Designing a minibinder for a HEPN domain-containing protein from Parabacteroides

The surface we are looking at belongs to a HEPN domain-containing protein from Parabacteroides. It runs from the N-terminus along the first helix and spreads over a neighbouring helix and loop, mixing hydrophobic and aromatic side chains with charges of both signs. A 94-residue minibinder covered it using its first and fourth helices and the loop leading into the fourth.

Target sequence: MIDDELRFNIVNYRLFSARNSLGEVLSLSRDQYFNAAISRMYYACFHAASALLINAGIEARTHTGVRQMLGKDFVQTGILSRDMSKFYTNLYSKRQSSDYDDFFDYTSEDIDELYPQAVAFIDAIEKIIKG

Starting binder sequence: MSKEAREEARLEIFLQILKRSEEAMENPDETPSELRERILKYFYSVLSKEYGVTEEEFNSFKKEFLKASKKNSSVQLSFEELKLLQDFMKKFIQ

Here is the predicted structure of the unmutated complex.
Amino acid sequence: MIDDELRFNIVNYRLFSARNSLGEVLSLSRDQYFNAAISRMYYACFHAASALLINAGIEARTHTGVRQMLGKDFVQTGILSRDMSKFYTNLYSKRQSSDYDDFFDYTSEDIDELYPQAVAFIDAIEKIIKG
Amino acid sequence: MSKEAREEARLEIFLQILKRSEEAMENPDETPSELRERILKYFYSVLSKEYGVTEEEFNSFKKEFLKASKKNSSVQLSFEELKLLQDFMKKFIQ
């Protein structure tokens, strides 16, 4: 088990990474790289979700593991809303299509719809960690 | 060296290790094994050049770290791997 100081520093680093990745979404979208923007948006939310789990002492090392533990320990308990769970699961699926499926092309409208939800998701996690 | 300066030095090295793990997470061509090689190369370089860690001391740690890494098929470091890195740094950056 890592000590509390190290855990705190890892959590802060992951939240910083989340915000940095979120900022890149807007730059990529402006340059019309919408599939890349979706991928970057997912990684922003993944880093925030990872920070939340690490802050709670929950080890999840895979993308699937993070999604499952987020549902189990935060959504089913009511700490995170079911809408945020649906958003994260939806974004997880869209990242699969954007990274690995040559036949899916996302649009600026997709980014406009999802980006505010990503901001809200990361904001909620930060509030829980700092709260 | 003050307690704060030692803590800051260890944190800096640790953040560079986390950065490498993050890069691997976003690079589909890099394997978990390749990531560990990159981390160990960086870690030895810094510790040997700046803190006097010998190759013999590092190889002992490296053996233990890689043993923990065999249990982990991810580029995201386990708590066991992170603990080993932390403990080794505390030994030489006091």
């Amino acid at each position: 088990m890592i000590d509390d100081e190290l855990r705190f520093n890892i959590v802060n680093y992951r939240l910083f990474s989340a915000r940095n990745s979120l900022g890149e979404v807007l730059s990529l979208s402006r340059d019309q790289y919408f599939n890349a923007a979706i991928s970057r948006m997912y990684y922003a939310c993944f880093h925030a979700a990872s920070a939340l789990l690490i802050n709670a002492g929950i080890e999840a090392r895979t993308h699937t593991g993070v999604r499952q533990m987020l549902g189990k320990d935060f959504v089913q308990t009511g700490i995170l809303s079911r809408d945020m769970s649906k958003f994260y699961t939806n974004l997880y699926s869209k990242r699969q299509s954007s990274d690995y499926d040559d036949f899916f092309d996302y649009t600026s409208e997709d980014i406009d719809e999802l980006y505010p939800q990503a901001v809200a998701f990361i904001d909620a996690i930060e509030k829980i960690i700092k709260g | 060296m003050s307690k704060e300066a030692r803590e800051e030095a260890r944190l800096e090295i640790f953040l560079q290790i986390l950065k490498r793990s993050e890069e691997a997470m976003e690079n589909p061509d890099e394997t978990p094994s390749e990531l560990r090689e990159r981390i160990l190369k960086y870690f030895y370089s810094v510790l040997s050049k700046e803190y006097g860690v010998t190759e013999e001391e590092f190889n002992s740690f490296k053996k233990e770290f890689l043993k923990a890494s065999k249990k982990n098929s991810s580029v995201q470091l386990s708590f066991e791997e992170l603990k080993l890195l932390q403990d080794f740094m505390k030994k030489f950056i006091q």

Every structure and ranking here was computed, and none was checked by experiment. A script chose the substitutions, and each mutant was built on and compared with the baseline, the top-ranked design at that point. Substituted residues are always the binder's.

Mutant 1. Glu22Pro+Gln86Asp ranked far worse and could not be placed reliably on the target. Glu22, in helix 1, had hydrogen-bonded to the target's Tyr13, Ser17 and His47, and Gln86, in helix 4, to its Asp3. Proline probably disturbed the helix as well as removing those bonds, while the new aspartate risked repelling Asp3.

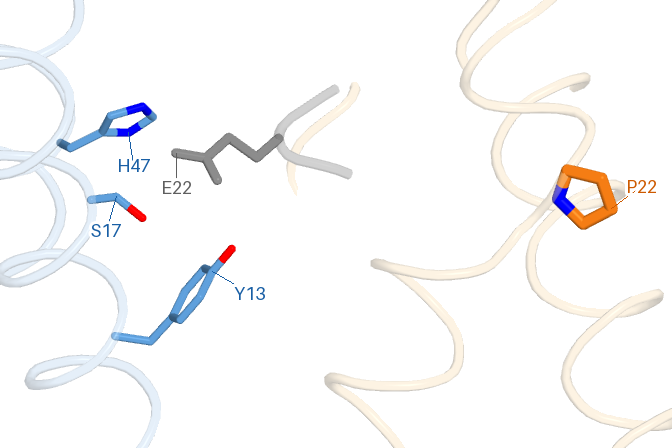
Glu22Pro overlaid on the baseline pose near target Tyr13, Ser17 and His47, with the old side chain gray, the new one orange and target residues blue. The close-ups each come from a single predicted structure, whose polar contacts are dashed; the description keeps to bonds found in a majority of the models.

Mutant 2. Leu18Asn+Gln86Glu ranked worse, and its position on the target was uncertain. Leu18, in helix 1, had rested against the target's Ile10 and Tyr13. Asparagine offered them less hydrophobic surface, and position 86 again put an acid near the target's Asp3. Either change could have been responsible.

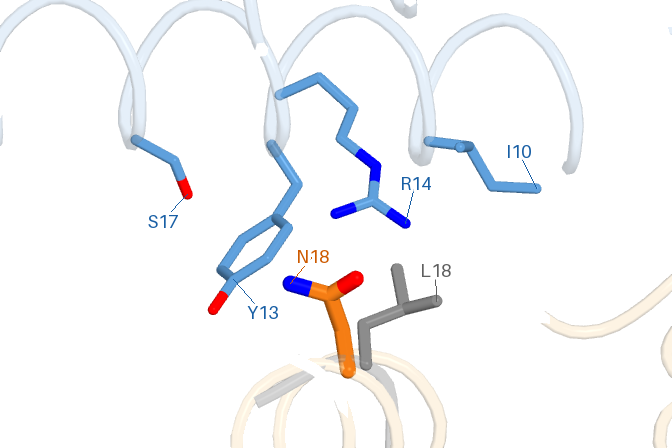
Leu18Asn overlaid on the baseline pose, with target Ile10, Tyr13, Arg14 and Ser17.

Mutant 3. Leu11Met+Phe79Ala also ranked worse, with no dependable binding geometry. Leu11, in helix 1, had leaned on the target's Asn9. Phe79, in helix 4, had nestled among the target's Ile2, Ile54, Ile58 and Glu59, and alanine would probably leave much of that largely hydrophobic pocket empty.

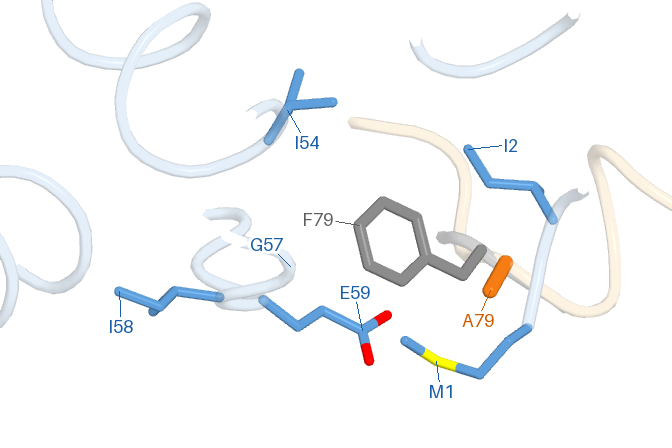
Phe79Ala among target Ile2, Ile54, Ile58 and Glu59.

Mutant 4. Glu22Asn+Ser78Lys ranked better and became the baseline. The shorter, neutral Asn22 hydrogen-bonded to the target's Arg14 and Ser17 and still lay against His47, though the bonds to Tyr13 and His47 were gone. In the loop, Lys78 rested on the target's Glu59, which serine had only grazed. Both were plausible sources of the gain.

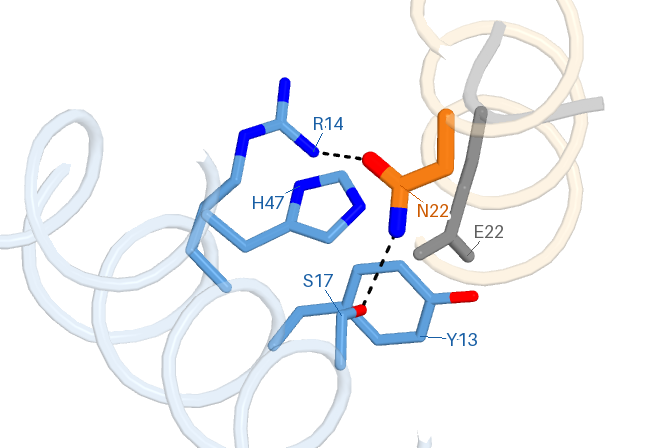
Glu22Asn with target Tyr13, Arg14, Ser17 and His47.

Mutant 5. With Leu77Gly+Lys83Arg, the design ranked far worse and its placement became unreliable. Leu77, in the loop, had only brushed the target's Glu59, and Lys83, in helix 4, its Asp3 and Leu6. Such light contacts did not explain the fall, though glycine may have loosened the loop.

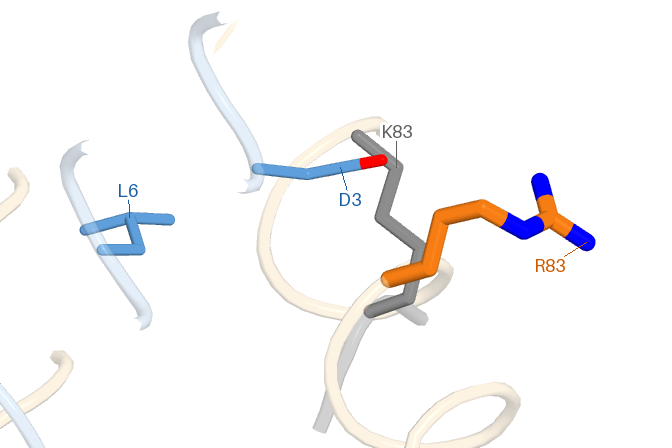
Lys83Arg beside target Asp3 and Leu6.

Mutant 6. Leu11Ser+Gln76Arg ranked worse. Ser11 replaced leucine's packing with a hydrogen bond to the target's Asn9. In the loop, Arg76 gave up a bond to the target's Ala60 backbone, stayed against Arg61 and reached Phe46 and Ser50. It also came close to the target's Arg14, where repulsion may have offset the new contacts.

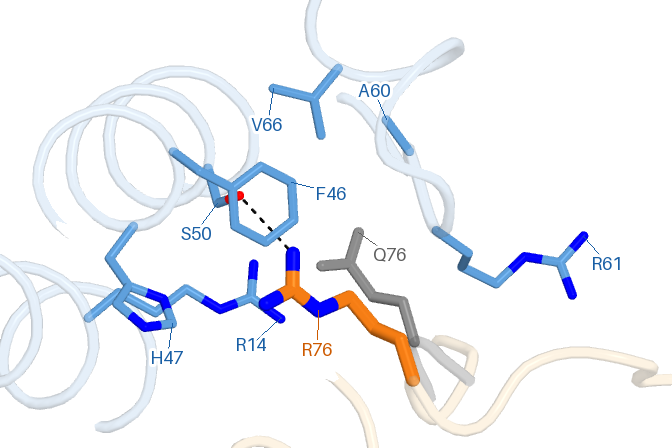
Gln76Arg with target Arg14, Phe46, Ser50, Ala60 and Arg61.

Mutant 7. Leu18Asp+Glu26Asp ranked far worse, leaving no trustworthy model of the complex. Glu26, in helix 1, had formed a salt bridge with the target's Arg40 and contacted Tyr43 and His47. Aspartate kept the charge but may have lacked the reach. At the same time, a charge replaced the leucine facing the target's Ile10 and Tyr13.

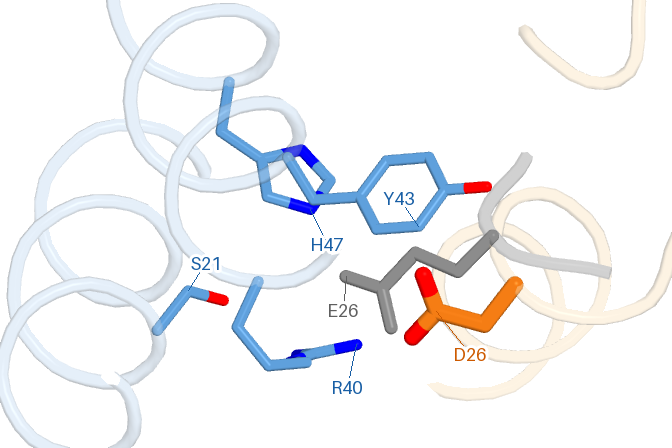
Glu26Asp overlaid on the baseline pose, with target Arg40, Tyr43 and His47.

Mutant 8. Leu15Ser+Phe79Met came out worse. In helix 1, Ser15 scarcely reached the target's Tyr13, where leucine had rested. Met79 turned toward the target's Leu6 and Ile10, abandoning the pocket and the backbone hydrogen bond to Glu59. A flexible hydrophobic chain seemed a poor stand-in for the ring.

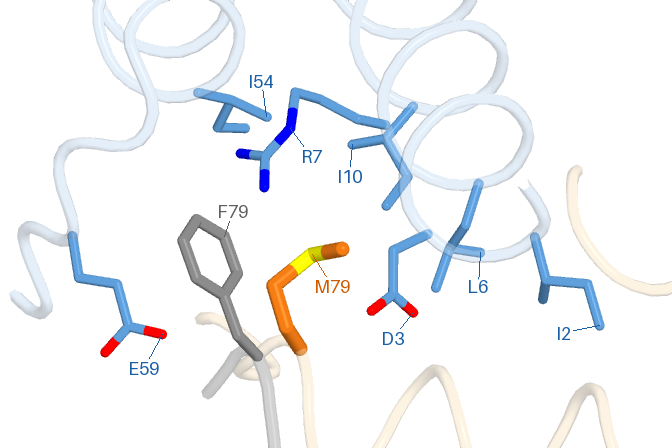
Phe79Met with target Ile2, Leu6, Ile10, Ile54 and Glu59.

Mutant 9. Leu11Arg+Phe79Val likewise ranked worse. Arg11 hydrogen-bonded to the target's Asn9. Val79 kept the backbone bond and touched the target's Ile2 and Glu59, but lost Ile54, Gly57 and Ile58. Valine was probably too small for the pocket, although its effect could not be separated from the arginine's.

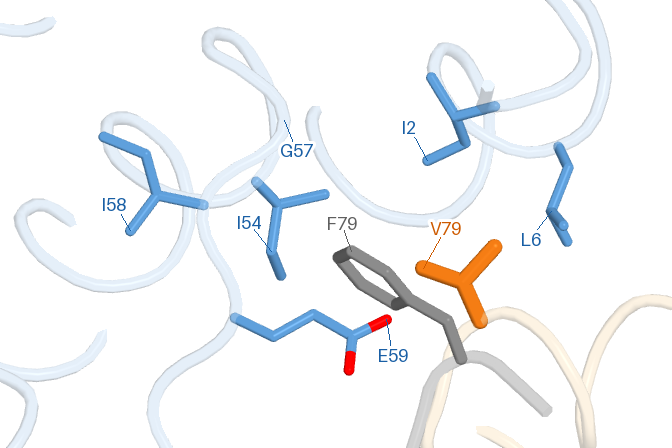
Phe79Val with target Ile2, Ile54, Gly57, Ile58 and Glu59.

Mutant 10. Lys78Ser+Gln86Ser ranked about level with the baseline, which was kept. Ser78 drew back from the target's Glu59, while Ser86 touched the target's Leu6 just as glutamine had. Unless the effects cancelled, neither long side chain mattered much, which would point to Asn22 as the useful part of mutant 4.

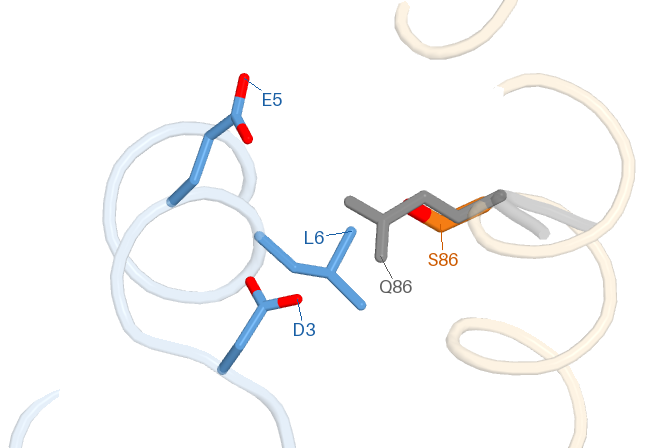
Gln86Ser near target Asp3, Glu5 and Leu6.

Mutant 11. Met25Asp+Lys83Gln ranked better and was carried forward. In helix 1, Asp25 kept methionine's contacts with the target's Phe46 and His63 and added a salt bridge to Arg14. Gln83 hydrogen-bonded to the target's Asp3 backbone and settled against Leu6, both of which lysine had hardly reached. Each helix thus gained a polar partner, which may have outweighed the binder's Gln76 losing Ala60 and Arg61.

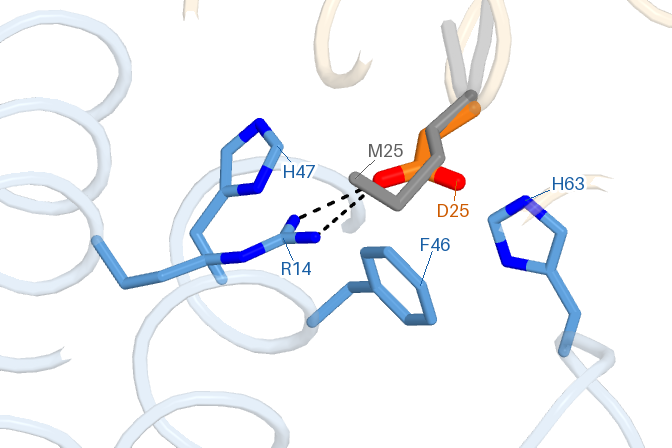
Met25Asp with target Arg14, Phe46, His47 and His63.

Mutant 12. Ser21Trp+Leu82Phe ranked far worse, and the binder found no convincing position. Ser21, in helix 1, had skimmed the target's Arg14, and Leu82, in helix 4, had lain against its Ile10. Both replacements were bulkier, so crowding was a likely cause.

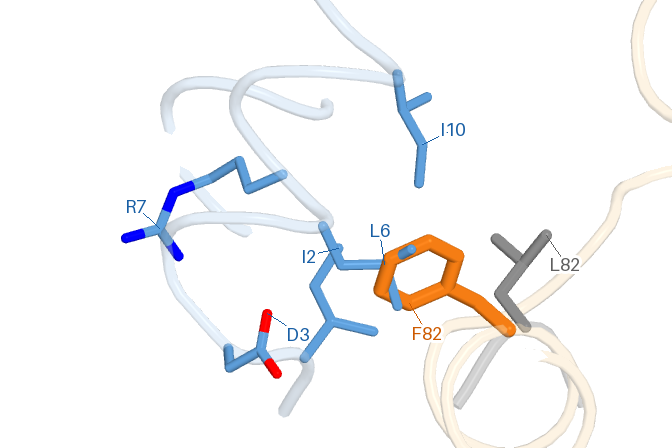
Leu82Phe overlaid on the baseline pose, with target Ile2, Leu6, Arg7 and Ile10.

Mutant 13. Asn22Glu+Tyr44Phe ranked worse. Glu22 made a salt bridge with the target's Arg14 and contacted Tyr13, Ser17 and His47, but the binder's Asp25 and Glu26 lost hydrogen bonds to His63 and His47. Position 44, in helix 2, had no lasting target contact either way. Glutamate may have unsettled its acidic neighbours, or the tyrosine may have mattered within the binder.

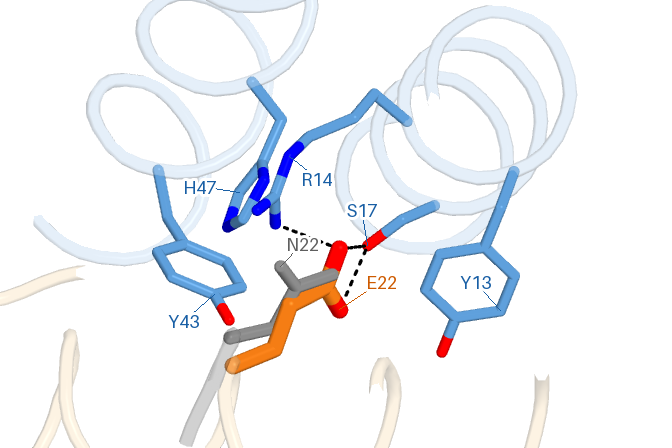
Asn22Glu with target Tyr13, Arg14, Ser17 and His47.

Mutant 14. Leu11Ala+Phe14Ile ranked far better and took over as the baseline. Both helix 1 side chains shrank: Ala11 only grazed the target's Asn9, and Ile14 kept Leu6 but lost Ile10. The binder's Arg10 gained a salt bridge with the target's Glu5, and Asp25 exchanged its Arg14 bridge for a hydrogen bond to His63. Less bulk may have let the helix seat more comfortably, but the contacts alone did not explain so large a gain.

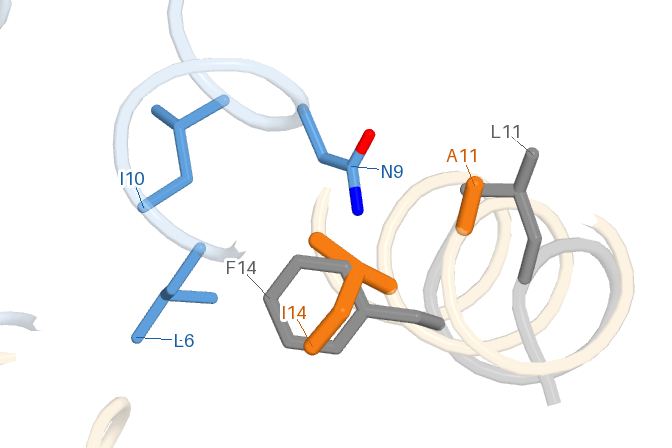
Phe14Ile and Leu11Ala against target Leu6, Asn9 and Ile10.

Mutant 15. Leu15Ala+Lys78Ser ranked better and was adopted. Ala15 still touched the target's Tyr13, while Ser78 withdrew from the target's Arg61, where lysine had come to rest. The binder's Asn22 regained its bond to Ser17, and Gln83 met Leu6 again. Since Lys78Ser had been part of a neutral pair earlier, the compact, helix-friendly alanine was the likelier contributor.

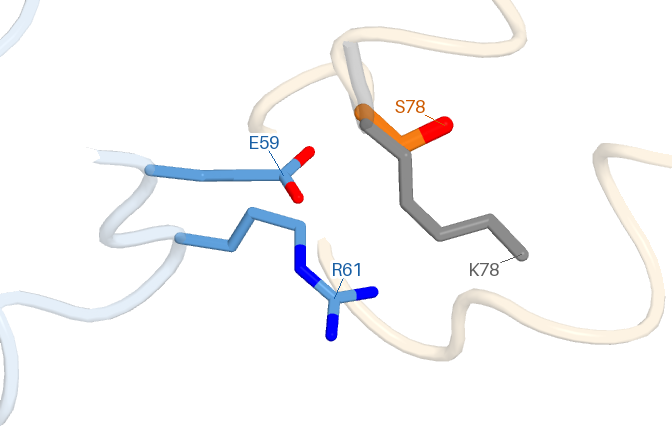
Lys78Ser beside target Glu59 and Arg61.

Mutant 16. Leu18Asp+Lys90Glu ranked far worse. Asp18 formed a salt bridge with the target's Arg14 but lost Ile10, and the binder's Asn22 lost its bonds to Arg14 and Ser17. In helix 4, Lys90 had paired with the target's Asp3. Glutamate there faced both Asp3 and Glu5, presumably turning attraction into repulsion.

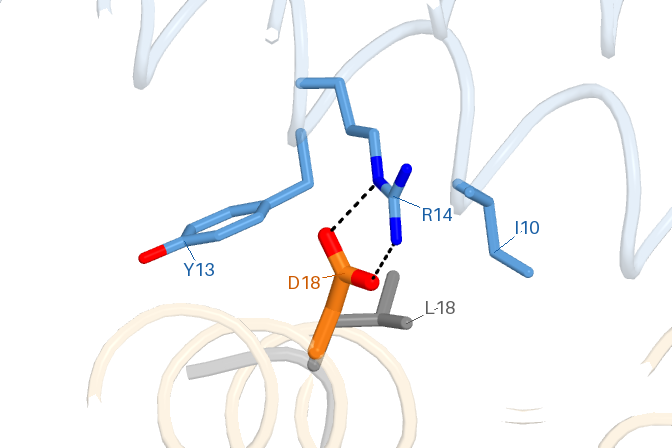
Leu18Asp with target Ile10, Tyr13 and Arg14.

Mutant 17. Leu18Asp+Asn22Leu left the ranking about unchanged, and the baseline stayed. This time Asp18 bridged to the target's Arg14 while keeping Ile10 and Tyr13, and Leu22 traded hydrogen bonds for packing against Tyr13 and His47. The two positions seemed to have swapped polar and hydrophobic roles. Aspartate was therefore tolerable in this setting, which cast more suspicion on its partners in mutants 7 and 16.

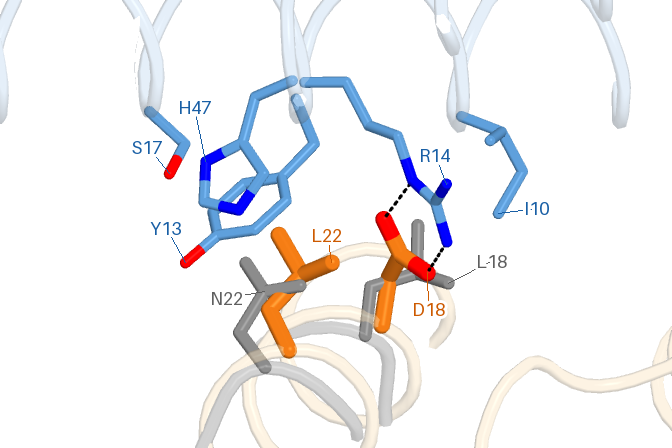
Asn22Leu and Leu18Asp with target Ile10, Tyr13, Arg14, Ser17 and His47.

Mutant 18. Glu7Lys+Glu26Arg ranked worse. Lys7, in helix 1, removed a like-charge pairing with the target's Glu5 but hardly contacted it. Arg26 lost the target's Arg40 and Tyr43 and found no lasting partner, while the binder's Asn22 and Asp25 lost hydrogen bonds. Giving up the Arg40 salt bridge probably cost more than position 7 could return.

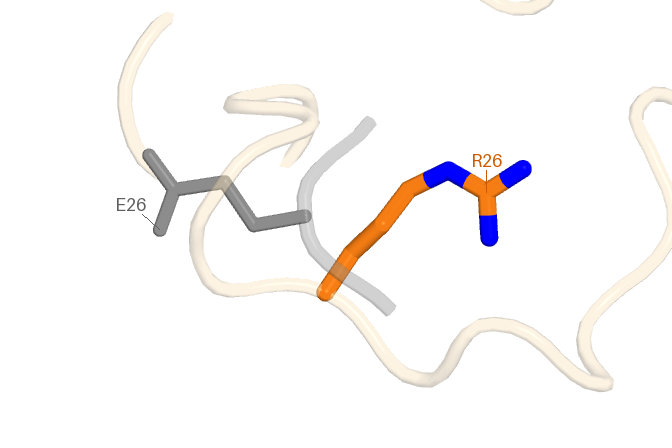
Glu26Arg, with the baseline binder overlaid on the mutant's pose.

Mutant 19. Gln76Arg+Gln83Asn ranked roughly the same and was not adopted. Arg76 again reached the target's Phe46 and Ser50, but replaced a hydrogen bond to Arg14 with a close like charge. Asn83 bonded to the backbone of the target's Met1 and Asp3 while losing Ile2 and Leu6. Gains and losses appeared to balance.

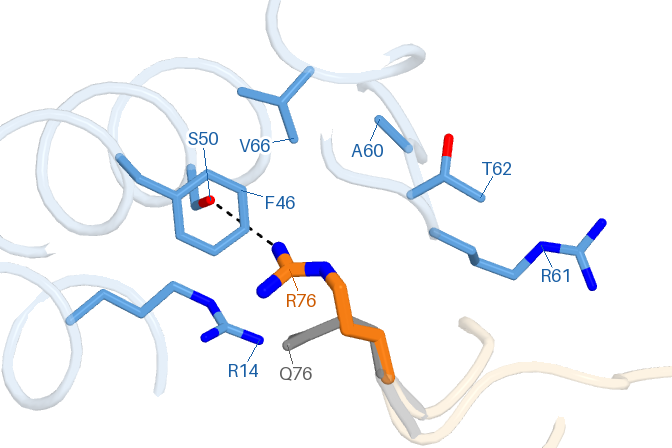
Gln76Arg with target Arg14, Phe46, Ser50 and Arg61.

The best design overall was mutant 15, which ranked far better than the start and had a confidently predicted interface. It carried Leu11Ala+Phe14Ile+Leu15Ala+Glu22Asn+Met25Asp+Lys83Gln, with position 78 back at serine.

Final binder sequence: MSKEAREEARAEIIAQILKRSNEADENPDETPSELRERILKYFYSVLSKEYGVTEEEFNSFKKEFLKASKKNSSVQLSFEELQLLQDFMKKFIQ

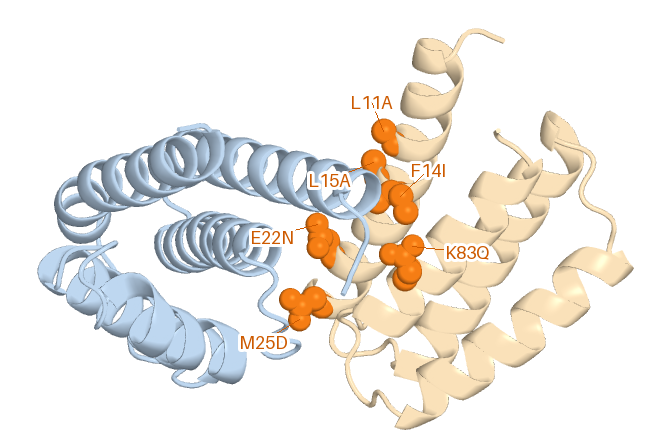
The whole final complex, with the target pale blue, the binder pale orange and side chains that differ from the start as orange spheres.

So what did this target want? Substitutions always came in pairs, so each preference is an inference. Along the target's Leu6, Asn9, Ile10 and Tyr13, the predictions favored modest hydrophobic side chains on binder helix 1: Ala11, Ile14, Ala15 and Leu18. Further along, they favored Asn22 bonding to the target's Arg14 and Ser17, Asp25 meeting His63, and Glu26 reaching Arg40. Aspartate at 18 held level only alongside leucine at 22.

On helix 4, the predictions favored Phe79 in the pocket by the target's Ile2 and Ile58, Leu82 against Ile10, and neutral polar residues at 83 and 86. The binder's Arg10 and Lys90 complemented the target's Glu5 and Asp3. The changes to avoid were those found in lower-ranked mutants: smaller residues at 79, acids at 86 or 90, a shorter or positive side chain at 26, proline at 22, glycine at 77, and aromatic bulk at 21 and 82 together.